# Substitutions in a minibinder against a bacterial VOC domain-containing protein

The target was a bacterial VOC domain-containing protein: MINGIGHAALTVENMEASLHFYCDILGFEKAFEIHDDDNQPWIIYIKVGGGQFIELFYGGIHKQEEVPKRIGYDHLCLEVDDIHEIADHLKSKDWPLLVEPQQGKDLNLQCWVKDPDGNRIEFMQLSPDSPQAKAYKK

The starting minibinder was: GSAELRKKDPELFKKKAKEKREKAVEEFKKRAEEEGLEYNEYSIADFGFAISNYVRNGGDFDDEEEVEAVINNYLRVLREAKRKREQ

Modelled complex:
């Protein structure tokens, strides 16, 4: 039986920059670190709530191509209580917004940024009448 | 080569790979210092794991061109970090 998503994993180019974004800017906590069989730094776990984690892997050297309709991973969505609060927070930290707060076709409120490696991050405020909210309750 | 050693004597392969990684890290530090670029424990780990992961995934650690490419990549990362701090 599958209970849900346990974590998302990212390979990063600059760990210090990624920790700044996920911990200092977004306020998540670094939970622990894993070393490989040669006792080299390998993975940092970021606690994001709900029993879930983001894993940050050291040593990224090959960037993904930024082209339209690229096949594969599209974005990470982080649920928030107030879309305007997170948008204002990001602006107060001088972190550029990719998309300002707006209502999507799914009726949820959203805004978007990129993380230090260019990964698209959606912040989403769940609307009670959205198809997603109704599907969760059923 | 490295592939043959990995199969024949895995423990000697690991020892030699560790020694070459450490040498590559020292070269990276030296070149960063020559350019006036700052590094810390995170940047050393970024580079060190990148070079280790390259070897684990079948890269030839004796291929100087590939090692040079990884060094140049992480010097670029340090240059970018420096530019951002100075803005």
């Amino acid at each position: 039986m599958i209970n849900g998503i346990g974590h998302a994993a990212l390979t990063v180019e600059n760990m210090e920059a990624s920790l700044h974004f996920y911990c200092d800017i977004l306020g998540f906590e670094k939970a622990f670190e894993i070393h490989d069989d040669d006792n080299q730094p390998w993975i940092i776990y970021i606690k994001v709530g709900g029993g879930q984690f983001i894993e940050l892997f050291y040593g990224g050297i090959h960037k993904q191509e930024e082209v339209p309709k690229r096949i594969g991973y599209d974005h990470l969505c982080l649920e928030v209580d107030d879309i305007h609060e997170i948008a204002d927070h990001l602006k107060s930290k001088d972190w550029p917004l990719l998309v300002e707060p707006q209502q999507g076709k799914d009726l949820n409120l959203q805004c978007w940024v990129k993380d230090p490696d260019g990964n698209r991050i959606e912040f989403m405020q769940l609307s009670p009448d959205s198809p997603q909210a109704k599907a969760y309750k059923k | 080569g490295s592939a043959e050693l990995r199969k024949k004597d895995p423990e000697l392969f690991k020892k030699k790979a560790k020694e070459k990684r450490e040498k590559a890290v020292e070269e990276f530090k030296k070149r960063a210092e020559e350019e006036g670029l700052e590094y810390n424990e995170y940047s050393i780990a970024d580079f060190g794991f990148a070079i280790s992961n390259y070897v684990r995934n079948g890269g030839d650690f004796d291929d100087e061109e590939e090692v040079e490419a990884v060094i140049n990549n992480y010097l670029r990362v340090l240059r970018e970090a420096k530019r951002k701090r100075e803005q």

All structures and effects described here are computed predictions, plausible but not verified by measurement.

## Round 1: A45Q+R76D

In the starting binder, Ala45 on helix 3 rested against target Pro41 and Tyr58, while Arg76 on helix 4 formed a salt bridge with target Glu13, near target Lys63. The A45Q+R76D form was predicted to perform far worse than the start, which remained the working design. No reliable pose emerged. Glutamine may have crowded the alanine's site, or aspartate may have repelled Glu13.

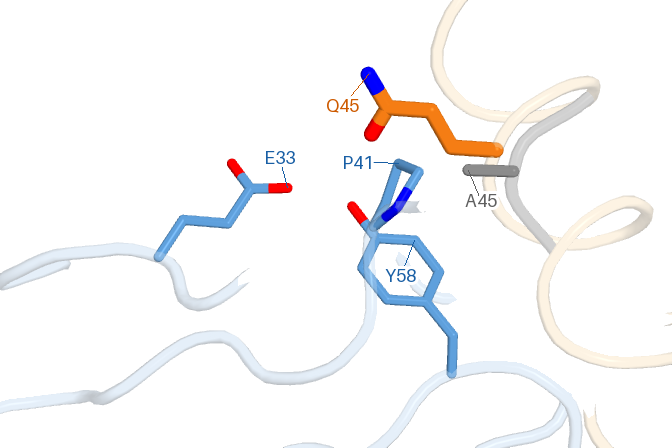
A45Q overlaid on the earlier pose near target Pro41 and Tyr58, with the old side chain gray, the new one orange and target residues blue. Each close-up shows one of several predicted models, with close polar atoms joined by dashes; a bond that most other predictions lack is treated as absent in the text.

## Round 2: F49D+A50L

On binder helix 3, Phe49 lay against target Trp42 and Tyr58, and Ala50 against target Gly59. The model indicated that F49D+A50L would probably compromise binding severely, and the pair was dropped. The variant could not be placed with confidence. Burying a carboxylate beside aromatic rings is costly, and leucine may not have fitted so near the target backbone.

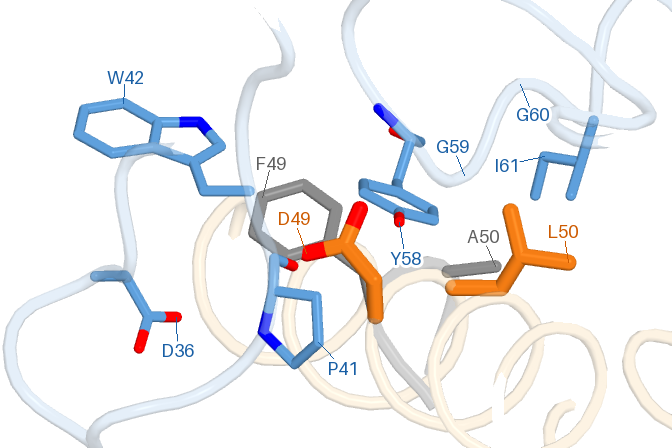
F49D+A50L overlaid on the earlier pose, with target Trp42, Tyr58 and Gly59.

## Round 3: E33K+N40D

Binder Glu33 on helix 2 had no lasting target contact, whereas the binder's loop residue Asn40 hydrogen-bonded to target Glu16. In the prediction, the E33K+N40D variant performed far worse than the working design and was discarded. Its pose was uncertain. The likelier culprit was Asp40, which replaced a hydrogen-bond donor with a negative charge beside an acid.

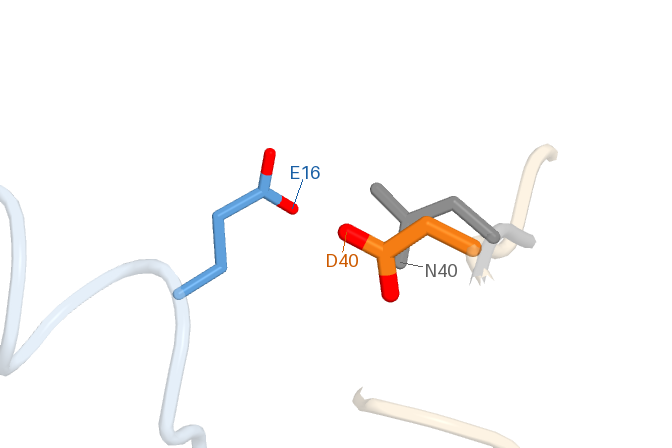
N40D overlaid on the earlier pose, with target Glu16.

## Round 4: N40D+R76H

This round altered the binder's Asn40 and Arg76, the respective partners of target Glu16 and Glu13. Computationally, the binder carrying N40D+R76H bound very unfavorably compared with the working design, which was retained. No dependable complex was found. Asp40 could again have repelled Glu16, and a mostly neutral histidine would be a poor salt-bridge partner.

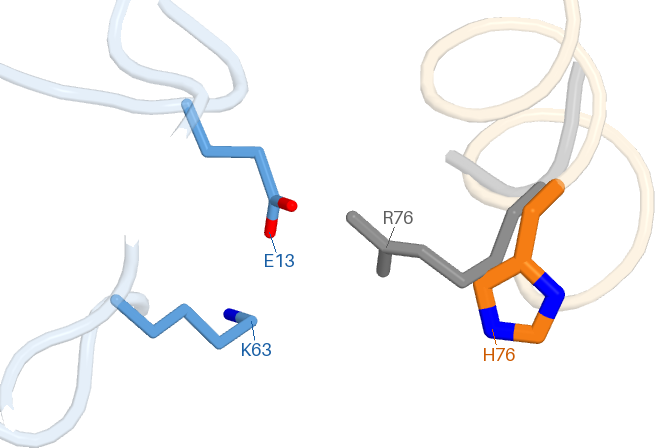
R76H overlaid on the earlier pose, with target Glu13 and Lys63.

## Round 5: N40R+Y42F

Near the bond from binder Asn40 to target Glu16, binder Tyr42 on helix 3 nestled against target Met15, Glu16 and Leu19. N40R+Y42F was predicted to be strongly affinity-reducing and was rejected. With no trustworthy pose, the cause was unclear. Arginine may have been too long despite its complementary charge, or the tyrosine hydroxyl may have mattered.

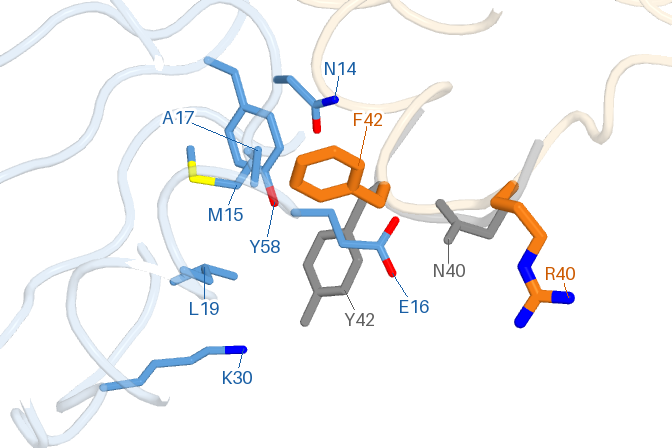
N40R+Y42F overlaid on the earlier pose, with target Met15, Glu16 and Leu19.

## Round 6: V70I+N73R

On binder helix 4, Val70 made no steady contact, and Asn73 only grazed target Gly60 and Ile61. The V70I+N73R variant was predicted to bind more tightly and became the working design.

Arg73 formed a salt bridge with target Glu13, while Ile70 still lacked a regular partner. Elsewhere, binder Phe49 gained contact with target Asp36 and Gln40, and binder Arg56 lost its bridge to Asp36. Reaching Glu13 plausibly explained the gain, though neither substitution was tested alone.

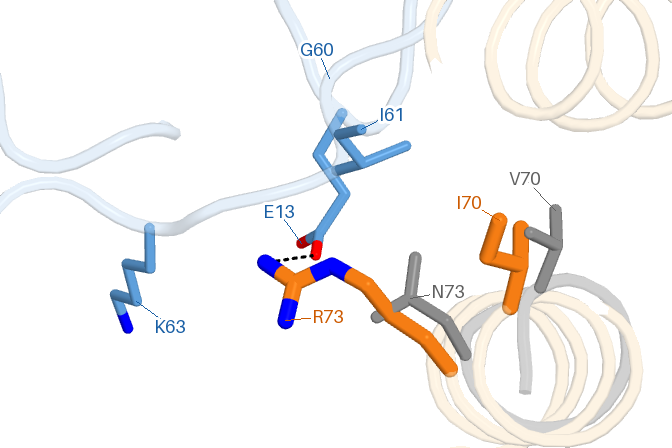
V70I+N73R, with target Glu13, Gly60 and Ile61.

## Round 7: Y42W+A50I

Binder Tyr42 touched target Met15, Glu16, Leu19 and Tyr58, and binder Ala50 sat on target Gly59. The Y42W+A50I form performed far worse than the working design in the model and was set aside. It had no convincing pose. Both substitutions added bulk, suggesting that at least one site had little room to spare.

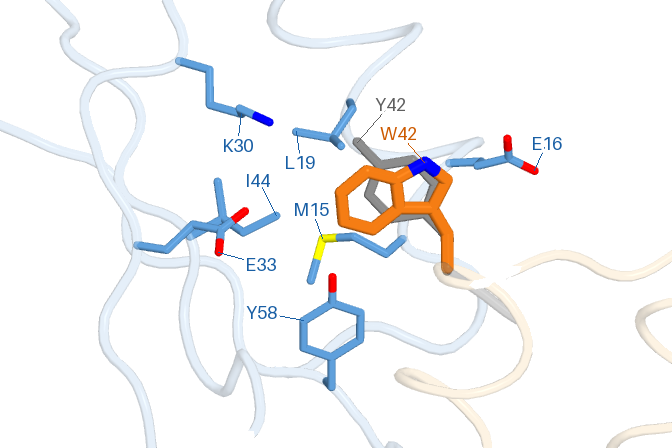
Y42W overlaid on the earlier pose, with target Met15, Glu16, Leu19 and Tyr58.

## Round 8: A17F+R73H

Binder Ala17 on helix 2 had no regular partner, while binder Arg73 paired with target Glu13. A17F+R73H was expected to compromise binding and was not kept. Phe17 only brushed target Asp38, and His73 hydrogen-bonded to Glu13 and leaned on target Ile61. The small ring perhaps did not repay the lost salt bridge, although binder Phe49 also lost contact with target Gln40 and Pro41.

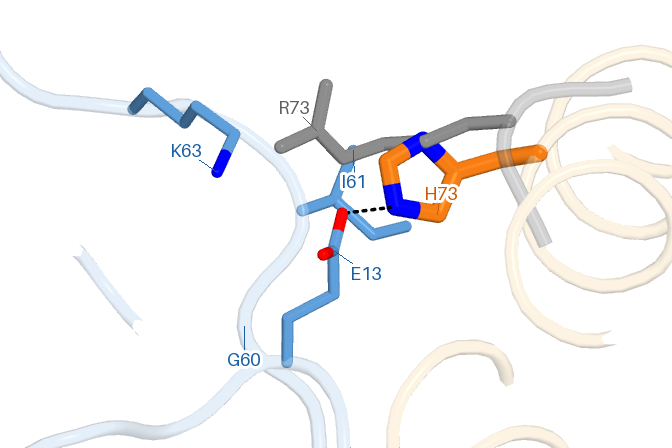
R73H, with target Glu13 and Ile61.

## Round 9: N40H+Y74R

Binder Asn40 bonded to target Glu16, and Tyr74 on binder helix 4 touched target Glu13 and hydrogen-bonded to the backbone of target Gly60. The N40H+Y74R variant was predicted to perform far worse, leaving the working design unchanged. No pose was reliable enough to explain this, but histidine may have missed the geometry of the asparagine's bond.

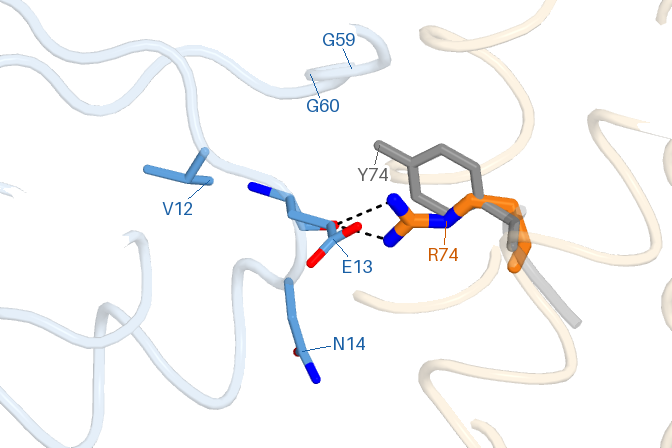
Y74R, with target Glu13 and Gly60.

## Round 10: D46E+V77R

Asp46 on binder helix 3 touched target Asn14 and hydrogen-bonded to the backbone of target Met15. Val77 on binder helix 4 lay against target Glu13 and Asn14. Computationally, D46E+V77R bound much less favorably than the working design and was dropped. The binder found no clear placement. Glutamate may have been too long for its site, or arginine too large for the valine's.

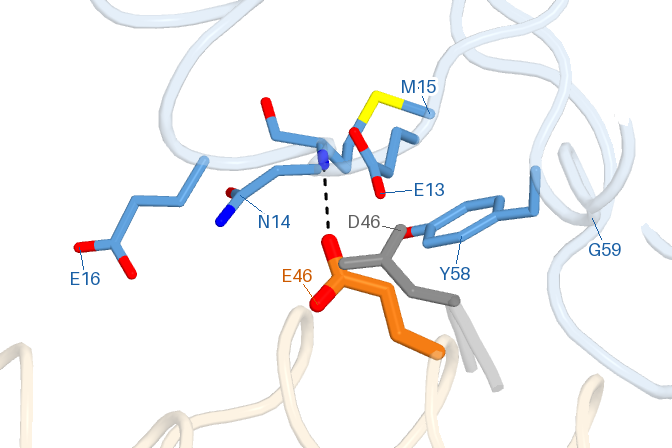
D46E, with target Asn14 and Met15.

## Round 11: A17F+F49Q

Binder Ala17 lacked a steady contact, whereas binder Phe49 lay among target Asp36, Gln40, Pro41, Trp42 and Tyr58. A17F+F49Q was predicted to be affinity-enhancing, and both substitutions entered the working design.

Gln49 still packed against Pro41, Trp42 and Tyr58, and added hydrogen bonds to Asp36 and the Pro41 backbone. Phe17 merely skimmed target Asp38. Glutamine was therefore the likelier contributor, since a neutral amide can lie against rings while satisfying polar groups that phenylalanine cannot.

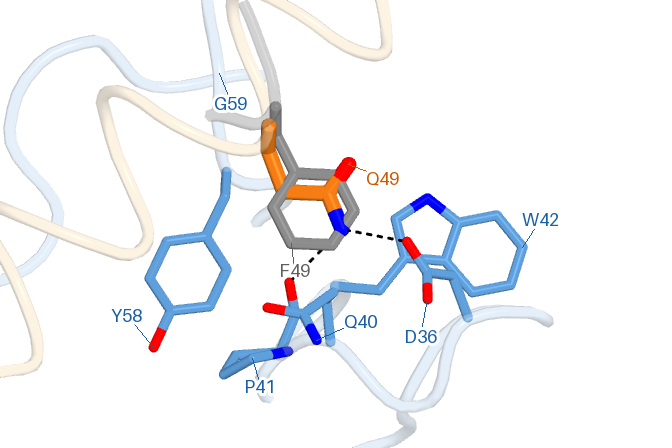
F49Q, with target Asp36, Pro41, Trp42 and Tyr58.

## Round 12: R73Y+Y74S

By now binder Arg73 only grazed target Glu13, Gly60 and Ile61, while binder Tyr74 still touched Glu13 and bonded to the Gly60 backbone. The R73Y+Y74S variant bound more tightly in the model and became the working design.

Tyr73 hydrogen-bonded to Glu13 and packed against both Glu13 and Ile61, whereas Ser74 made no lasting contact. In effect, the tyrosine had moved one position along the helix. Its ring and hydroxyl may have served better there, outweighing the lost backbone bond.

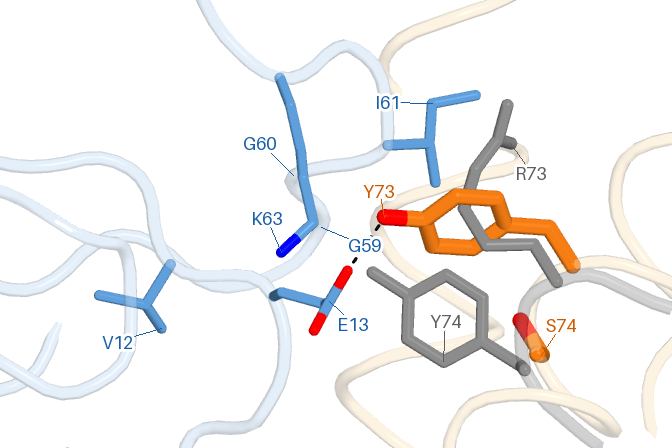
R73Y+Y74S, with target Glu13, Gly60 and Ile61.

## Round 13: A45Y+Q49Y

Binder Ala45 sat against target Pro41 and Tyr58, and binder Gln49 bonded to target Asp36 and the Pro41 backbone. The A45Y+Q49Y form was predicted to perform worse than the working design and was not adopted.

Tyr45 kept the alanine's partners, and Tyr49 kept the glutamine's while adding a bond to the backbone of target Gln40. These contacts did not explain the decline. The larger rings may have displaced binder Arg21, which lost its salt bridge with Asp36.

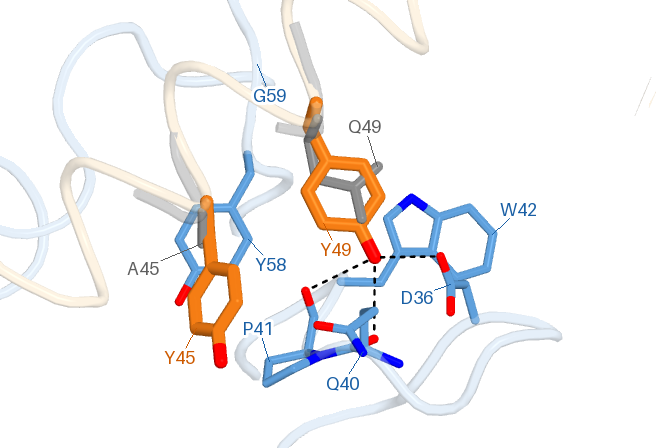
A45Y+Q49Y, with target Asp36, Gln40, Pro41 and Tyr58.

## Round 14: Y42D+D46E

Binder Tyr42 covered target Glu16, Leu19 and Tyr58, and binder Asp46 held the backbone of target Met15. The prediction was that Y42D+D46E would badly compromise binding, so the working design stood.

Asp42 hydrogen-bonded to Tyr58 but left Glu16 and Leu19, while Glu46 kept the Met15 bond and added one to the backbone of target Gly59. Binder Asn40 lost its bond to Glu16. The new bonds apparently could not offset replacing an aromatic ring with a negative charge near that acid.

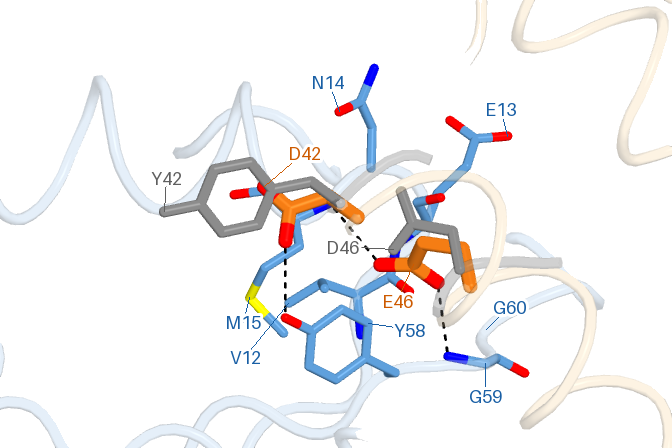
Y42D+D46E, with target Met15, Tyr58 and Gly59.

## Round 15: D46T+Q49K

Binder Asp46 and Gln49 both hydrogen-bonded to the target backbone, at Met15 and Pro41 respectively. Computationally, the binder carrying D46T+Q49K bound far less favorably than the working design and was rejected. Thr46 touched only target Gly59, and Lys49 formed a salt bridge with target Asp36, which binder Arg21 lost. Giving up the backbone bonds probably cost more than this exchange of charged partners returned.

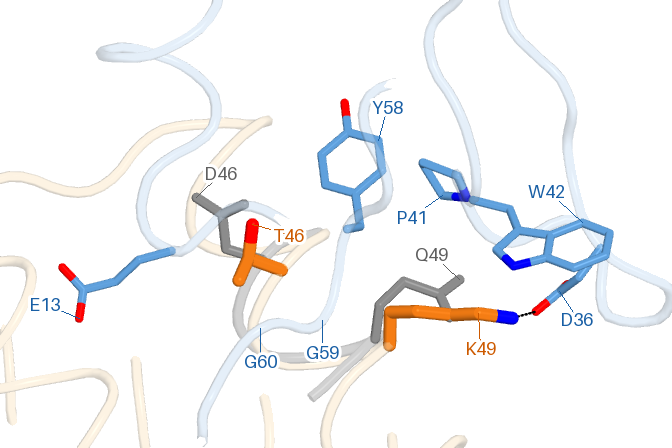
D46T+Q49K, with target Asp36, Pro41 and Gly59.

## Round 16: R21H+Y73N

Arg21 on binder helix 2 formed salt bridges with target Asp36 and Asp38, and binder Tyr73 engaged target Glu13 and Ile61. The R21H+Y73N variant was predicted to bind about as tightly as the working design, which stayed in place.

His21 had no steady partner, and Asn73 only brushed target Gly60 and Ile61. Binder Arg76, however, regained its salt bridge with Glu13. That may have compensated in part, but the contacts did not fully explain the tolerance.

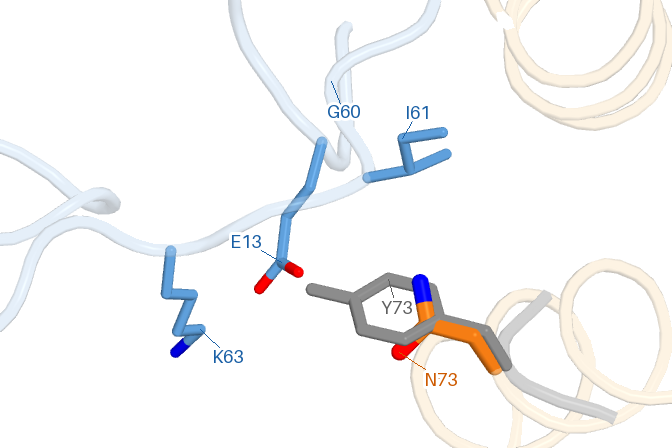
Y73N, with target Glu13, Gly60 and Ile61.

## Round 17: F17N+R56W

Binder Phe17 lightly touched target Asp38, and Arg56 on binder helix 3 just reached target Asp36 and Trp42. F17N+R56W was predicted to be affinity-reducing and was discarded. Neither new residue held a target contact. The harm may have been indirect, since binder Arg21 lost its bridge to Asp38 and binder Asn53 its bond to the backbone of target Gly59.

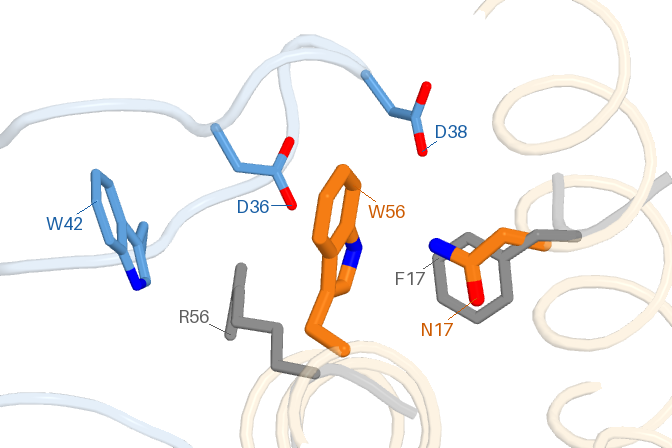
F17N+R56W, with target Asp36, Asp38 and Trp42.

## Round 18: R21Y+R56Y

Binder Arg21 paired with target Asp36 and Asp38, while binder Arg56 lay at the edge of target Asp36 and Trp42. The R21Y+R56Y variant was predicted to bind far less tightly than the working design and was not kept. No credible pose remained. Removing both arginines may have left this acidic loop without enough opposing charge.

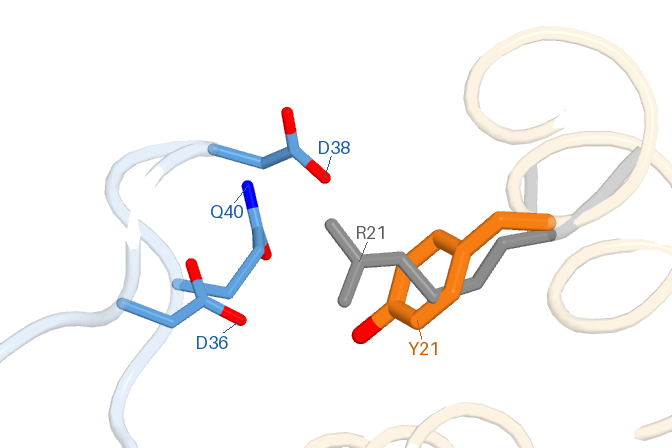
R21Y overlaid on the earlier pose, with target Asp36, Asp38 and Gln40.

## The final design: A17F+F49Q+V70I+N73Y+Y74S

The best design overall was the working design from round 12, which was predicted to bind far better than the start, with a confidently modelled interface.

Its sequence was: GSAELRKKDPELFKKKFKEKREKAVEEFKKRAEEEGLEYNEYSIADFGQAISNYVRNGGDFDDEEEVEAIINYSLRVLREAKRKREQ

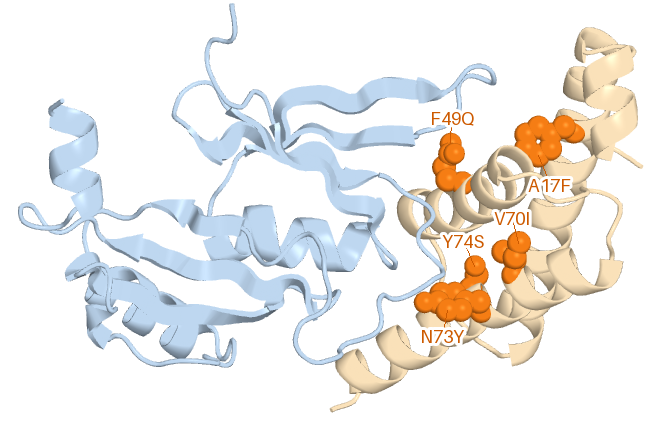
The final complex, with the target pale blue, the binder pale orange and side chains that differ from the start as orange spheres.

## What the predictions favored

Binder helix 3 carried the center of the interface. The predictions favored Tyr42 against target Glu16, Leu19 and Tyr58, with small alanines at binder positions 45 and 50. They also favored polar side chains that bonded to the target backbone: binder Asp46 to Met15, Gln49 to Pro41 and Asn53 to Gly59. At position 49, the neutral amide also reached target Asp36, and variants carrying aspartate, lysine or tyrosine fared worse.

Around this center, the target's acids favored hydrogen-bond donors or positive charges. Binder Asn40 served target Glu16, and binder Arg21 served target Asp36 and Asp38. On binder helix 4, Tyr73 bonded to target Glu13, flanked by nonpolar Ile70 on target Ile61 and Val77 on target Glu13 and Asn14. Arg21 and Tyr73 could, however, be replaced together at no clear predicted cost.

The predictions argued against adding acids near the target's acids, enlarging binder positions 42, 45 or 50, replacing binder Asn40 or Asp46, and removing binder Arg21 and Arg56 together. Because the substitutions came in pairs, each of these single-position preferences remained an inference.